# A nanobody against the endonuclease VapC

The target is the bacterial tRNA(fMet)-specific endonuclease VapC, the toxin of a toxin–antitoxin pair. The site brings together two of its loops and the ends of the neighboring helices and strands. One loop offers small residues and a tryptophan, while the other leads into a pair of adjacent aspartates.

Target sequence: MNVVLDVSATMEILLQKEKKDLFGGHIAEASWVIAPDLYVCELSNVVWKYYRSKAASKADCIAWAERGIALIDDFMDSRELWQEALGEGIKYAHSVYDLYYAVLARRNNAVLLTTDKTLEALCRKMKIACRF

Starting nanobody: QVQLQESGGGLEQAGDSLRLSCAASGLTSSIRYGGWFRQAPGKEREFVAYISLNSGRTYYTNSVKGRFTISRDNAKNTVYLQMNSLKPEDTAVYYCARALSGGGPLDADSYDYWGQGTQVTVSS

In silico complex, binder last:
């Protein structure tokens, strides 16, 4: 089973939140855990917000980013995804950033892990397997 | 542009161990993962194990879990399959394979390069 992991699901695991066991279980059973390379940009920004709000030290942020990146087996080049992601974003009137994850999941018959309600709803419209 | 050479096959008795090696040469920098497949006489080629060359994640078919261990030496561009507690049903030609692009490591069609195969025979 292939898994696509978004940053919201990663943060559930790293911060030991409510869905850590759901997502951790899927990752443990997966043969391949992937994300678009956009994931690295999003992860670093999310952990920086914790520093900005004084909820985390610099050292915590670096450690979280390192661990969050290490969850991913392979990053897929957005230059190979952009045309389909853009086309589907136009079709569904939805943020193209989310479509990089959705398109990657569809191409690889993967389950997408997320806590983002709008991304989960998009997956239902596109008939992409999702765990929320 | 990538060439794979298996080695280490042979004849063993049940319960014995054997280590297969798969050395890659050529333009190897874009290879994402390596796998082992096997084909017994009269049967289809089947997945045995894979390793991600980036993360080190491994995955095994159920019949070899706990007995076989896949590993890598990235400096030597080599992937290994340590086969312990061999059984007669492990008798097959073992093929190593490497993948450049996506599609998932369990599907033989995802692999771009294949070795020539090495025979493993396990007698009872």
């Amino acid at each position: 089973m292939n898994v696509v992991l978004d940053v919201s699901a990663t943060m559930e695991i790293l911060l030991q939140k409510e869905k850590k066991d759901l997502f951790g279980g899927h990752i443990a059973e997966a043969s391949w855990v992937i994300a678009p390379d956009l994931y690295v940009c999003e992860l670093s920004n999310v952990v920086w917000k914790y520093y900005r709000s004084k909820a985390a030290s610099k050292a915590d942020c670096i450690a979280w980013a390192e661990r969050g990146i290490a969850l991913i087996d392979d990053f897929m080049d957005s230059r190979e995804l952009w045309q389909e992601a853009l086309g589907e974003g136009i079709k569904y009137a939805h943020s193209v950033y989310d479509l990089y994850y959705a398109v990657l999941a569809r191409r690889n018959n993967a389950v997408l892990l997320t806590t983002d309600k709008t991304l989960e709803a998009l997956c239902r419209k596109m008939k992409i397997a999702c765990r929320f | 542009q990538v060439q794979l050479q298996e080695s280490g096959g042979g004849l063993e008795q049940a319960g014995d161990s054997l280590r297969l090696s798969c050395a890659a040469s050529g333009l190897t920098s874009s290879i994402r993962y390596g796998g082992w497949f096997r084909q017994a006489p009269g049967k289809e080629r089947e997945f045995v194990a894979y390793i991600s060359l980036n993360s080190g994640r491994t995955y095994y078919t159920n019949s070899v879990k706990g007995r076989f261990t896949i590993s890598r030496d990235n400096a030597k561009n080599t992937v290994y399959l340590q086969m312990n507690s061999l059984k007669p049903e492990d008798t097959a030609v073992y093929y190593c394979a490497r993948a450049l692009s996506g599609g998932g490591p369990l599907d033989a069609d995802s692999y771009d390069y294949w070795g020539q195969g090495t025979q493993v025979t396990v007698s009872s």

Residues are numbered sequentially along each chain, without an antibody numbering scheme. All structures and binding changes here are computed predictions, and none is an experimental observation.

At the outset, the nanobody's CDR2 spans target Ala30, Ser31, Asp73 and Asp74. CDR1 touches target Trp32, Asp74 and Met76, and CDR3 rests on Ser31 and Trp32. Each step makes one substitution in the baseline, the best design up to that point.

## CDR2 between the target's loops

Step 1, R57K, is predicted to bind much more weakly. In the baseline, binder Arg57 hydrogen-bonds to the backbone of target Ile27 and Ala30 while packing against Asp73 and forming a salt bridge with it. The lysine variant has no reliable pose, so its contacts cannot be read. Lysine keeps the charge, but it probably cannot span both loops as the broad guanidinium group does.

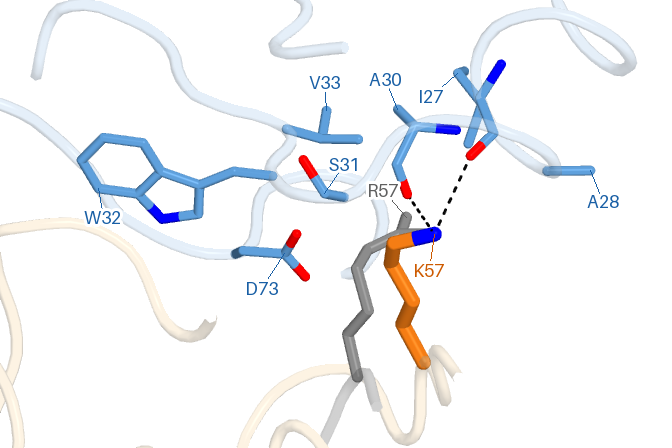
R57K near target Ile27, Ala30 and Asp73, with the old side chain in gray, the new one in orange and target residues in blue. Only one of the repeated predictions is pictured each time, with dashes for its possible hydrogen bonds; the text follows the consensus of the predictions, so the two can differ.

In step 2, R57G also ranks far lower. Glycine removes the side chain that links the target's backbone to Asp73, and again no dependable pose emerges. Together, these results suggest that the position needs arginine's shape and hydrogen-bond donors. Arg57 stays.

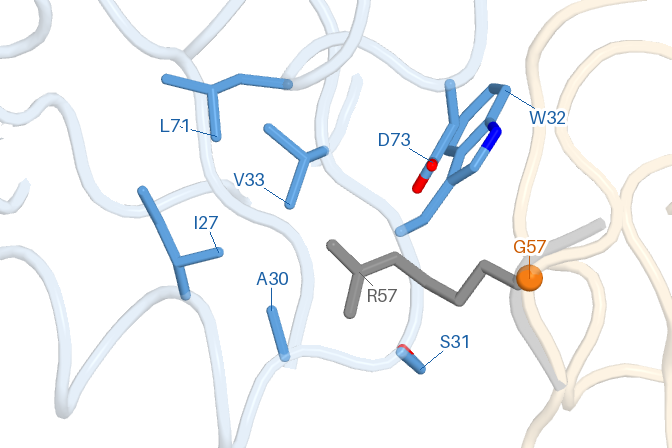
R57G laid onto the earlier design's pose, with target Ile27, Ala30 and Asp73.

## CDR3 at the target's tryptophan

Step 3 introduces G104N, which is predicted to boost binding. Binder Gly104 only grazes target Trp32, whereas the asparagine packs against it. The interface also adjusts elsewhere: binder Tyr33 gains a hydrogen bond to Trp32, Tyr50 to the Asp73 side chain, and Ser52 to the Asp73 backbone. In exchange, binder Arg32 leaves Met76, Tyr50 stops packing on Ser31, and Asn54 gives up its bond to Asp74. The benefit may come from this reseating as much as from the added packing. G104N enters the baseline.

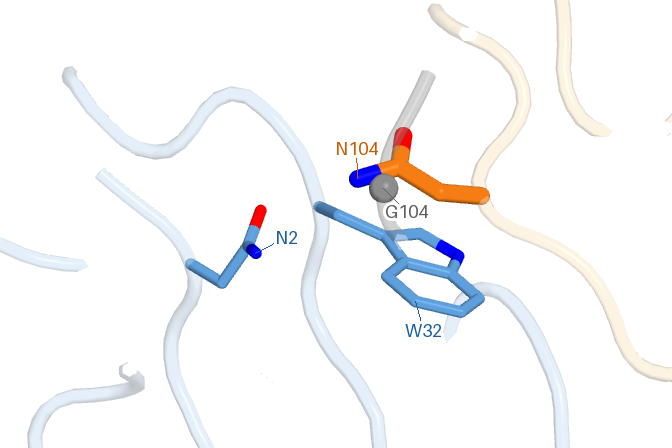
G104N beside target Asn2 and Trp32.

N104D, in step 4, is predicted to destabilize the complex considerably. Aspartate packs on target Trp32 just as asparagine does, and binder Arg57 gains a hydrogen bond to the Ser31 backbone, but the salt bridge from binder Arg32 to target Asp74 disappears. Since the side chains are nearly the same size, the likely problem is a negative charge brought toward an already acidic site.

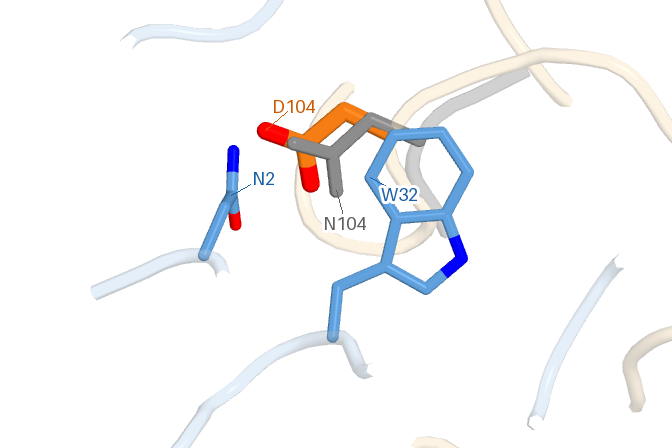
N104D with target Asn2 and Trp32.

Step 5 tries G103Y, and the design ranks much lower. Binder Gly103 merely brushes target Trp32. Despite its bulk, tyrosine makes only glancing contact with Trp32 and Asp74, while binder Tyr33 picks up a hydrogen bond to Asp74. These contacts do not explain the drop. Perhaps the loop needs a backbone conformation that glycine adopts more easily.

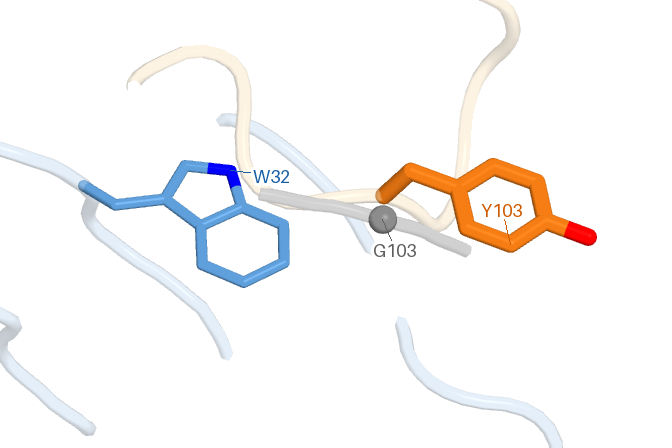
G103Y near target Trp32.

## Along CDR2

With Y59L in step 6, predicted binding is greatly diminished. Binder Tyr59 lies against target Ala30 and Ser31, and the leucine variant cannot be placed with confidence. A flat ring may cover these small residues better than a shorter, branched side chain can.

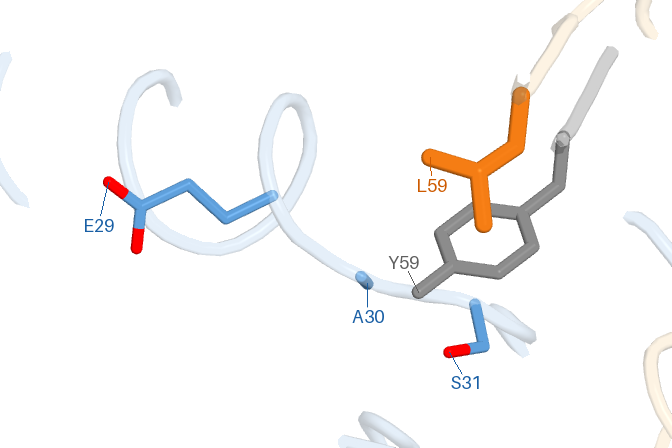
Y59L alongside target Glu29, Ala30 and Ser31.

Step 7, L53F, is predicted to bind more tightly. Neither leucine nor phenylalanine at binder position 53 makes a lasting contact with the target. The difference appears next door, where binder Asn54 gains a hydrogen bond to the backbone of target Ile69. I read this as an indirect effect, with the ring perhaps settling CDR2 so that its neighbor is better presented. The baseline now carries L53F+G104N.

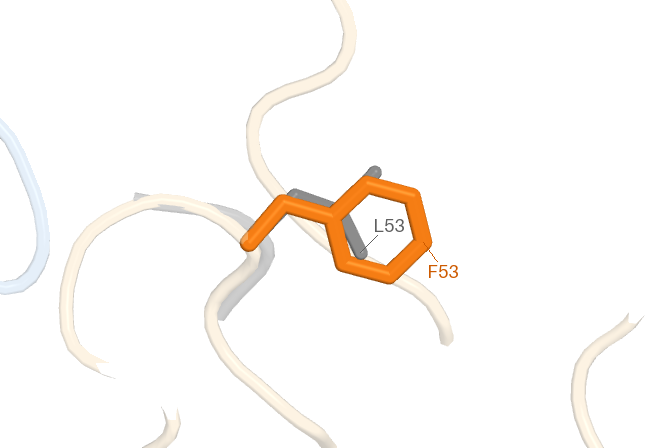
L53F, with no target residue close enough to be drawn.

In step 8, S55I ranks far below the new baseline. Binder Ser55 hydrogen-bonds to target Asp73, while isoleucine has no hydroxyl and packs on Ala70 instead. Binder Tyr50 and Ser52 also lose their bonds to Asp73, and Arg32 stops packing on Asp74, although Tyr33 gains a bond to that aspartate. A bulky hydrophobic group seems to upset the polar network around Asp73, and the new packing does not appear to repay the loss.

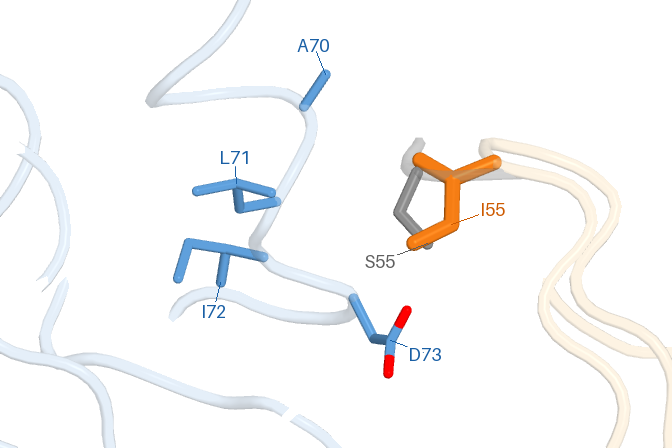
S55I among target Ala70, Leu71, Ile72 and Asp73.

## CDR1 and CDR3 around target Trp32

Y33F, step 9, is predicted to bind more weakly. Binder Tyr33 hydrogen-bonds to target Trp32 and packs on Asp74. Phenylalanine loses that bond and only skims Asp74, and the backbone of binder Gly102 loses its hydrogen bond to Asp74 as well. The hydroxyl therefore seems to help hold the ring in place, though removing it costs less than the other unfavorable substitutions so far.

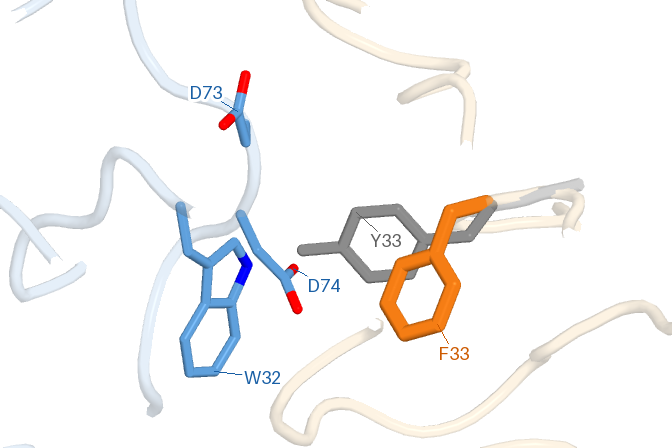
Y33F with target Trp32, Asp73 and Asp74.

Step 10 makes P105L, which is predicted to destabilize the complex severely. Binder Pro105 packs on target Trp32, but leucine finds no consistent contact. The shift seen with S55I returns: binder Tyr50 and Ser52 release Asp73, Arg32 no longer packs on Asp74, and Tyr33 bonds to Asp74. Proline sits well against aromatic rings and restricts the backbone, so it may both supply a contact and shape CDR3.

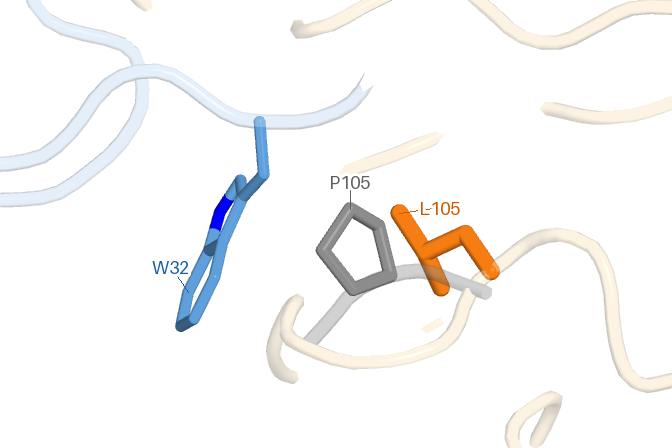
P105L next to target Trp32.

## The CDR2 tip and the target's backbone

At step 11, N54Y ranks far lower. Binder Asn54 hydrogen-bonds to the backbone of target Ile69 and Ile72, and tyrosine trades those bonds for packing on Ala70. Once more binder Tyr50 and Ser52 lose Asp73, while Arg32 loses its packing on Asp74 and Tyr33 gains a bond there. The small amide apparently fits this stretch of backbone in a way the large ring cannot.

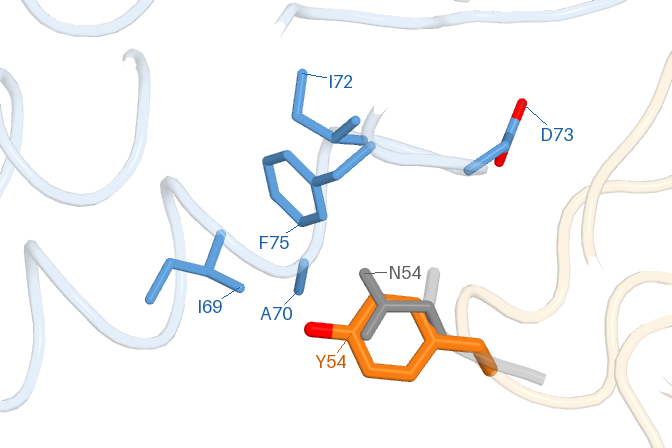
N54Y near target Ile69, Ala70, Ile72 and Asp73.

N54D, in step 12, is predicted to diminish binding sharply. Aspartate keeps no stable contact with the target, so the bonds to Ile69 and Ile72 go. The same rearrangement around target Asp73 and Asp74 follows, this time with an added bond from binder Arg32 to the Asp73 backbone. Matching asparagine's size is evidently insufficient. A carboxylate cannot donate hydrogen bonds to backbone carbonyls, and the nearby aspartates may repel it.

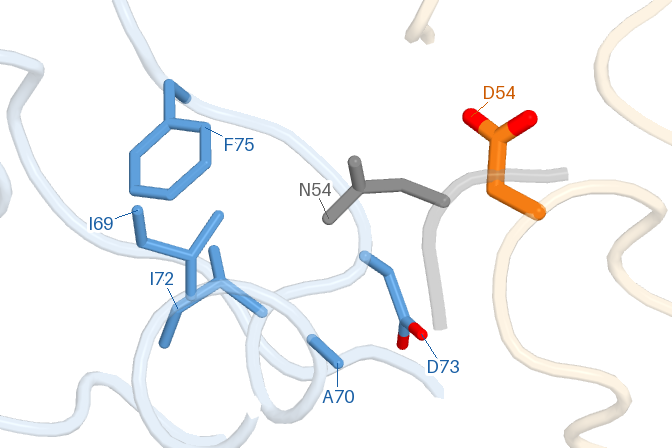
N54D near target Ile69, Ile72, Asp73 and Phe75.

## Contacts with target Ser31 and Trp32

Step 13, N104M, is predicted to bind far more weakly. Methionine retains the packing that binder Asn104 makes on target Trp32 and also reaches Asn2, so the contacts alone do not account for the result. Asparagine, aspartate and methionine all touch the tryptophan, yet only asparagine ranks well. The position seems to prefer a compact, neutral, polar side chain.

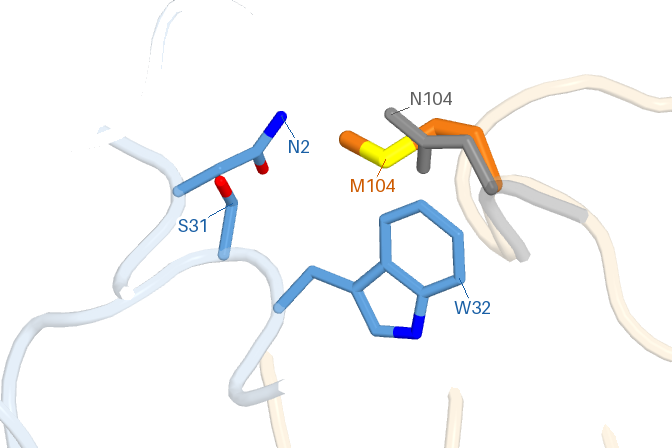
N104M with target Asn2, Ser31 and Trp32.

In step 14, Y59T ranks much lower. Threonine still packs on target Ser31 and adds a hydrogen bond to its backbone. However, it loses the contact that binder Tyr59 makes with Ala30, and binder Leu106 comes away from Ser31. As with leucine, the smaller side chain probably cannot match the ring's coverage, even with a new hydrogen bond.

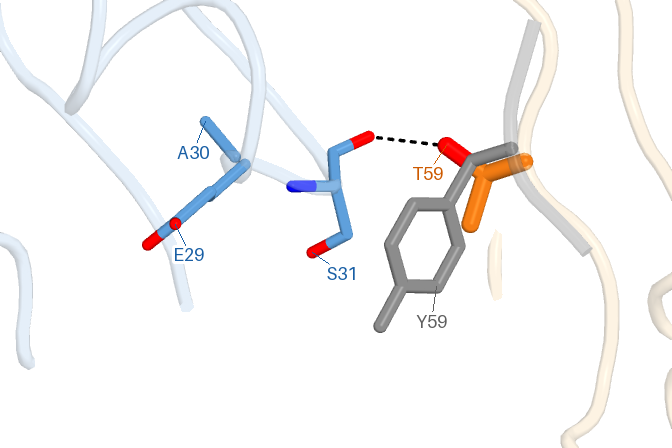
Y59T beside target Glu29, Ala30 and Ser31.

Step 15 substitutes Y50T, and the complex is predicted to be strongly destabilized. Binder Tyr50 hydrogen-bonds to both the Ser31 backbone and Asp73, linking the target's loops. The threonine variant yields no trustworthy pose. It keeps a hydroxyl, but presumably on too short a side chain to reach those partners.

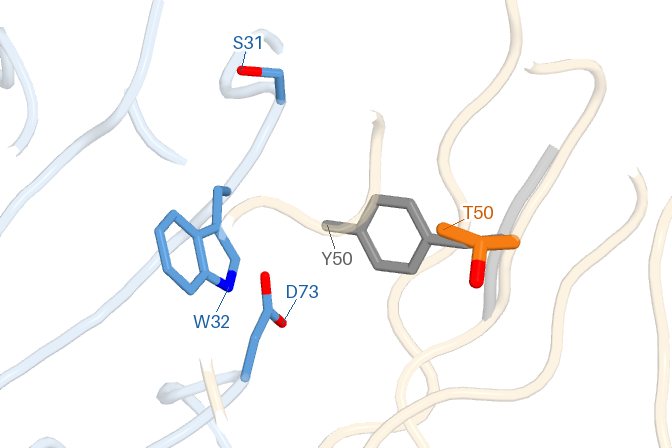
Y50T laid onto the earlier design's pose, with target Ser31, Trp32 and Asp73.

## The resulting complex

The best design is L53F+G104N, the baseline since step 7. It ranks far higher than the starting nanobody, and its interface is predicted with confidence.

Final nanobody: QVQLQESGGGLEQAGDSLRLSCAASGLTSSIRYGGWFRQAPGKEREFVAYISFNSGRTYYTNSVKGRFTISRDNAKNTVYLQMNSLKPEDTAVYYCARALSGGNPLDADSYDYWGQGTQVTVSS

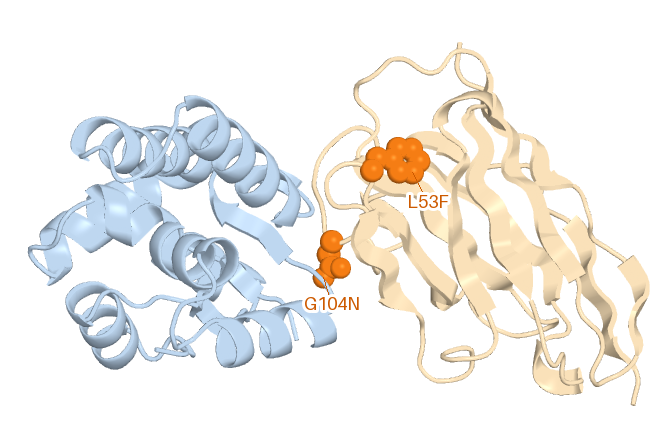
The whole final complex, with the target in pale blue, the nanobody in pale orange and the L53F and G104N side chains as orange spheres.

## What this target wants from a binder

The predictions favor a network of hydrogen-bond donors around target Asp73, supplied by binder Tyr50, Ser52, Ser55 and Arg57. Tyrosine at 50 and arginine at 57 also reach the backbone of the opposite loop, and shorter or differently shaped side chains fare poorly. Binder Asn54 fastens the CDR2 tip to the backbone of target Ile69 and Ile72, apparently helped by Phe53. Binder Arg32, which is never varied, provides a salt bridge to target Asp74.

Around target Trp32, the predictions favor tyrosine with its hydroxyl at binder position 33, a small neutral amide at 104 and proline at 105, with glycine retained at 103. Target Ala30 and Ser31 are best covered by the ring of binder Tyr59, with Leu106 alongside.

They disfavor negative charge at binder positions 54 and 104, and larger hydrophobic or aromatic groups at 54, 55 and 103 through 105. Added contacts tend not to help when the existing polar network is lost, so each substitution is best judged by its effect on the whole interface.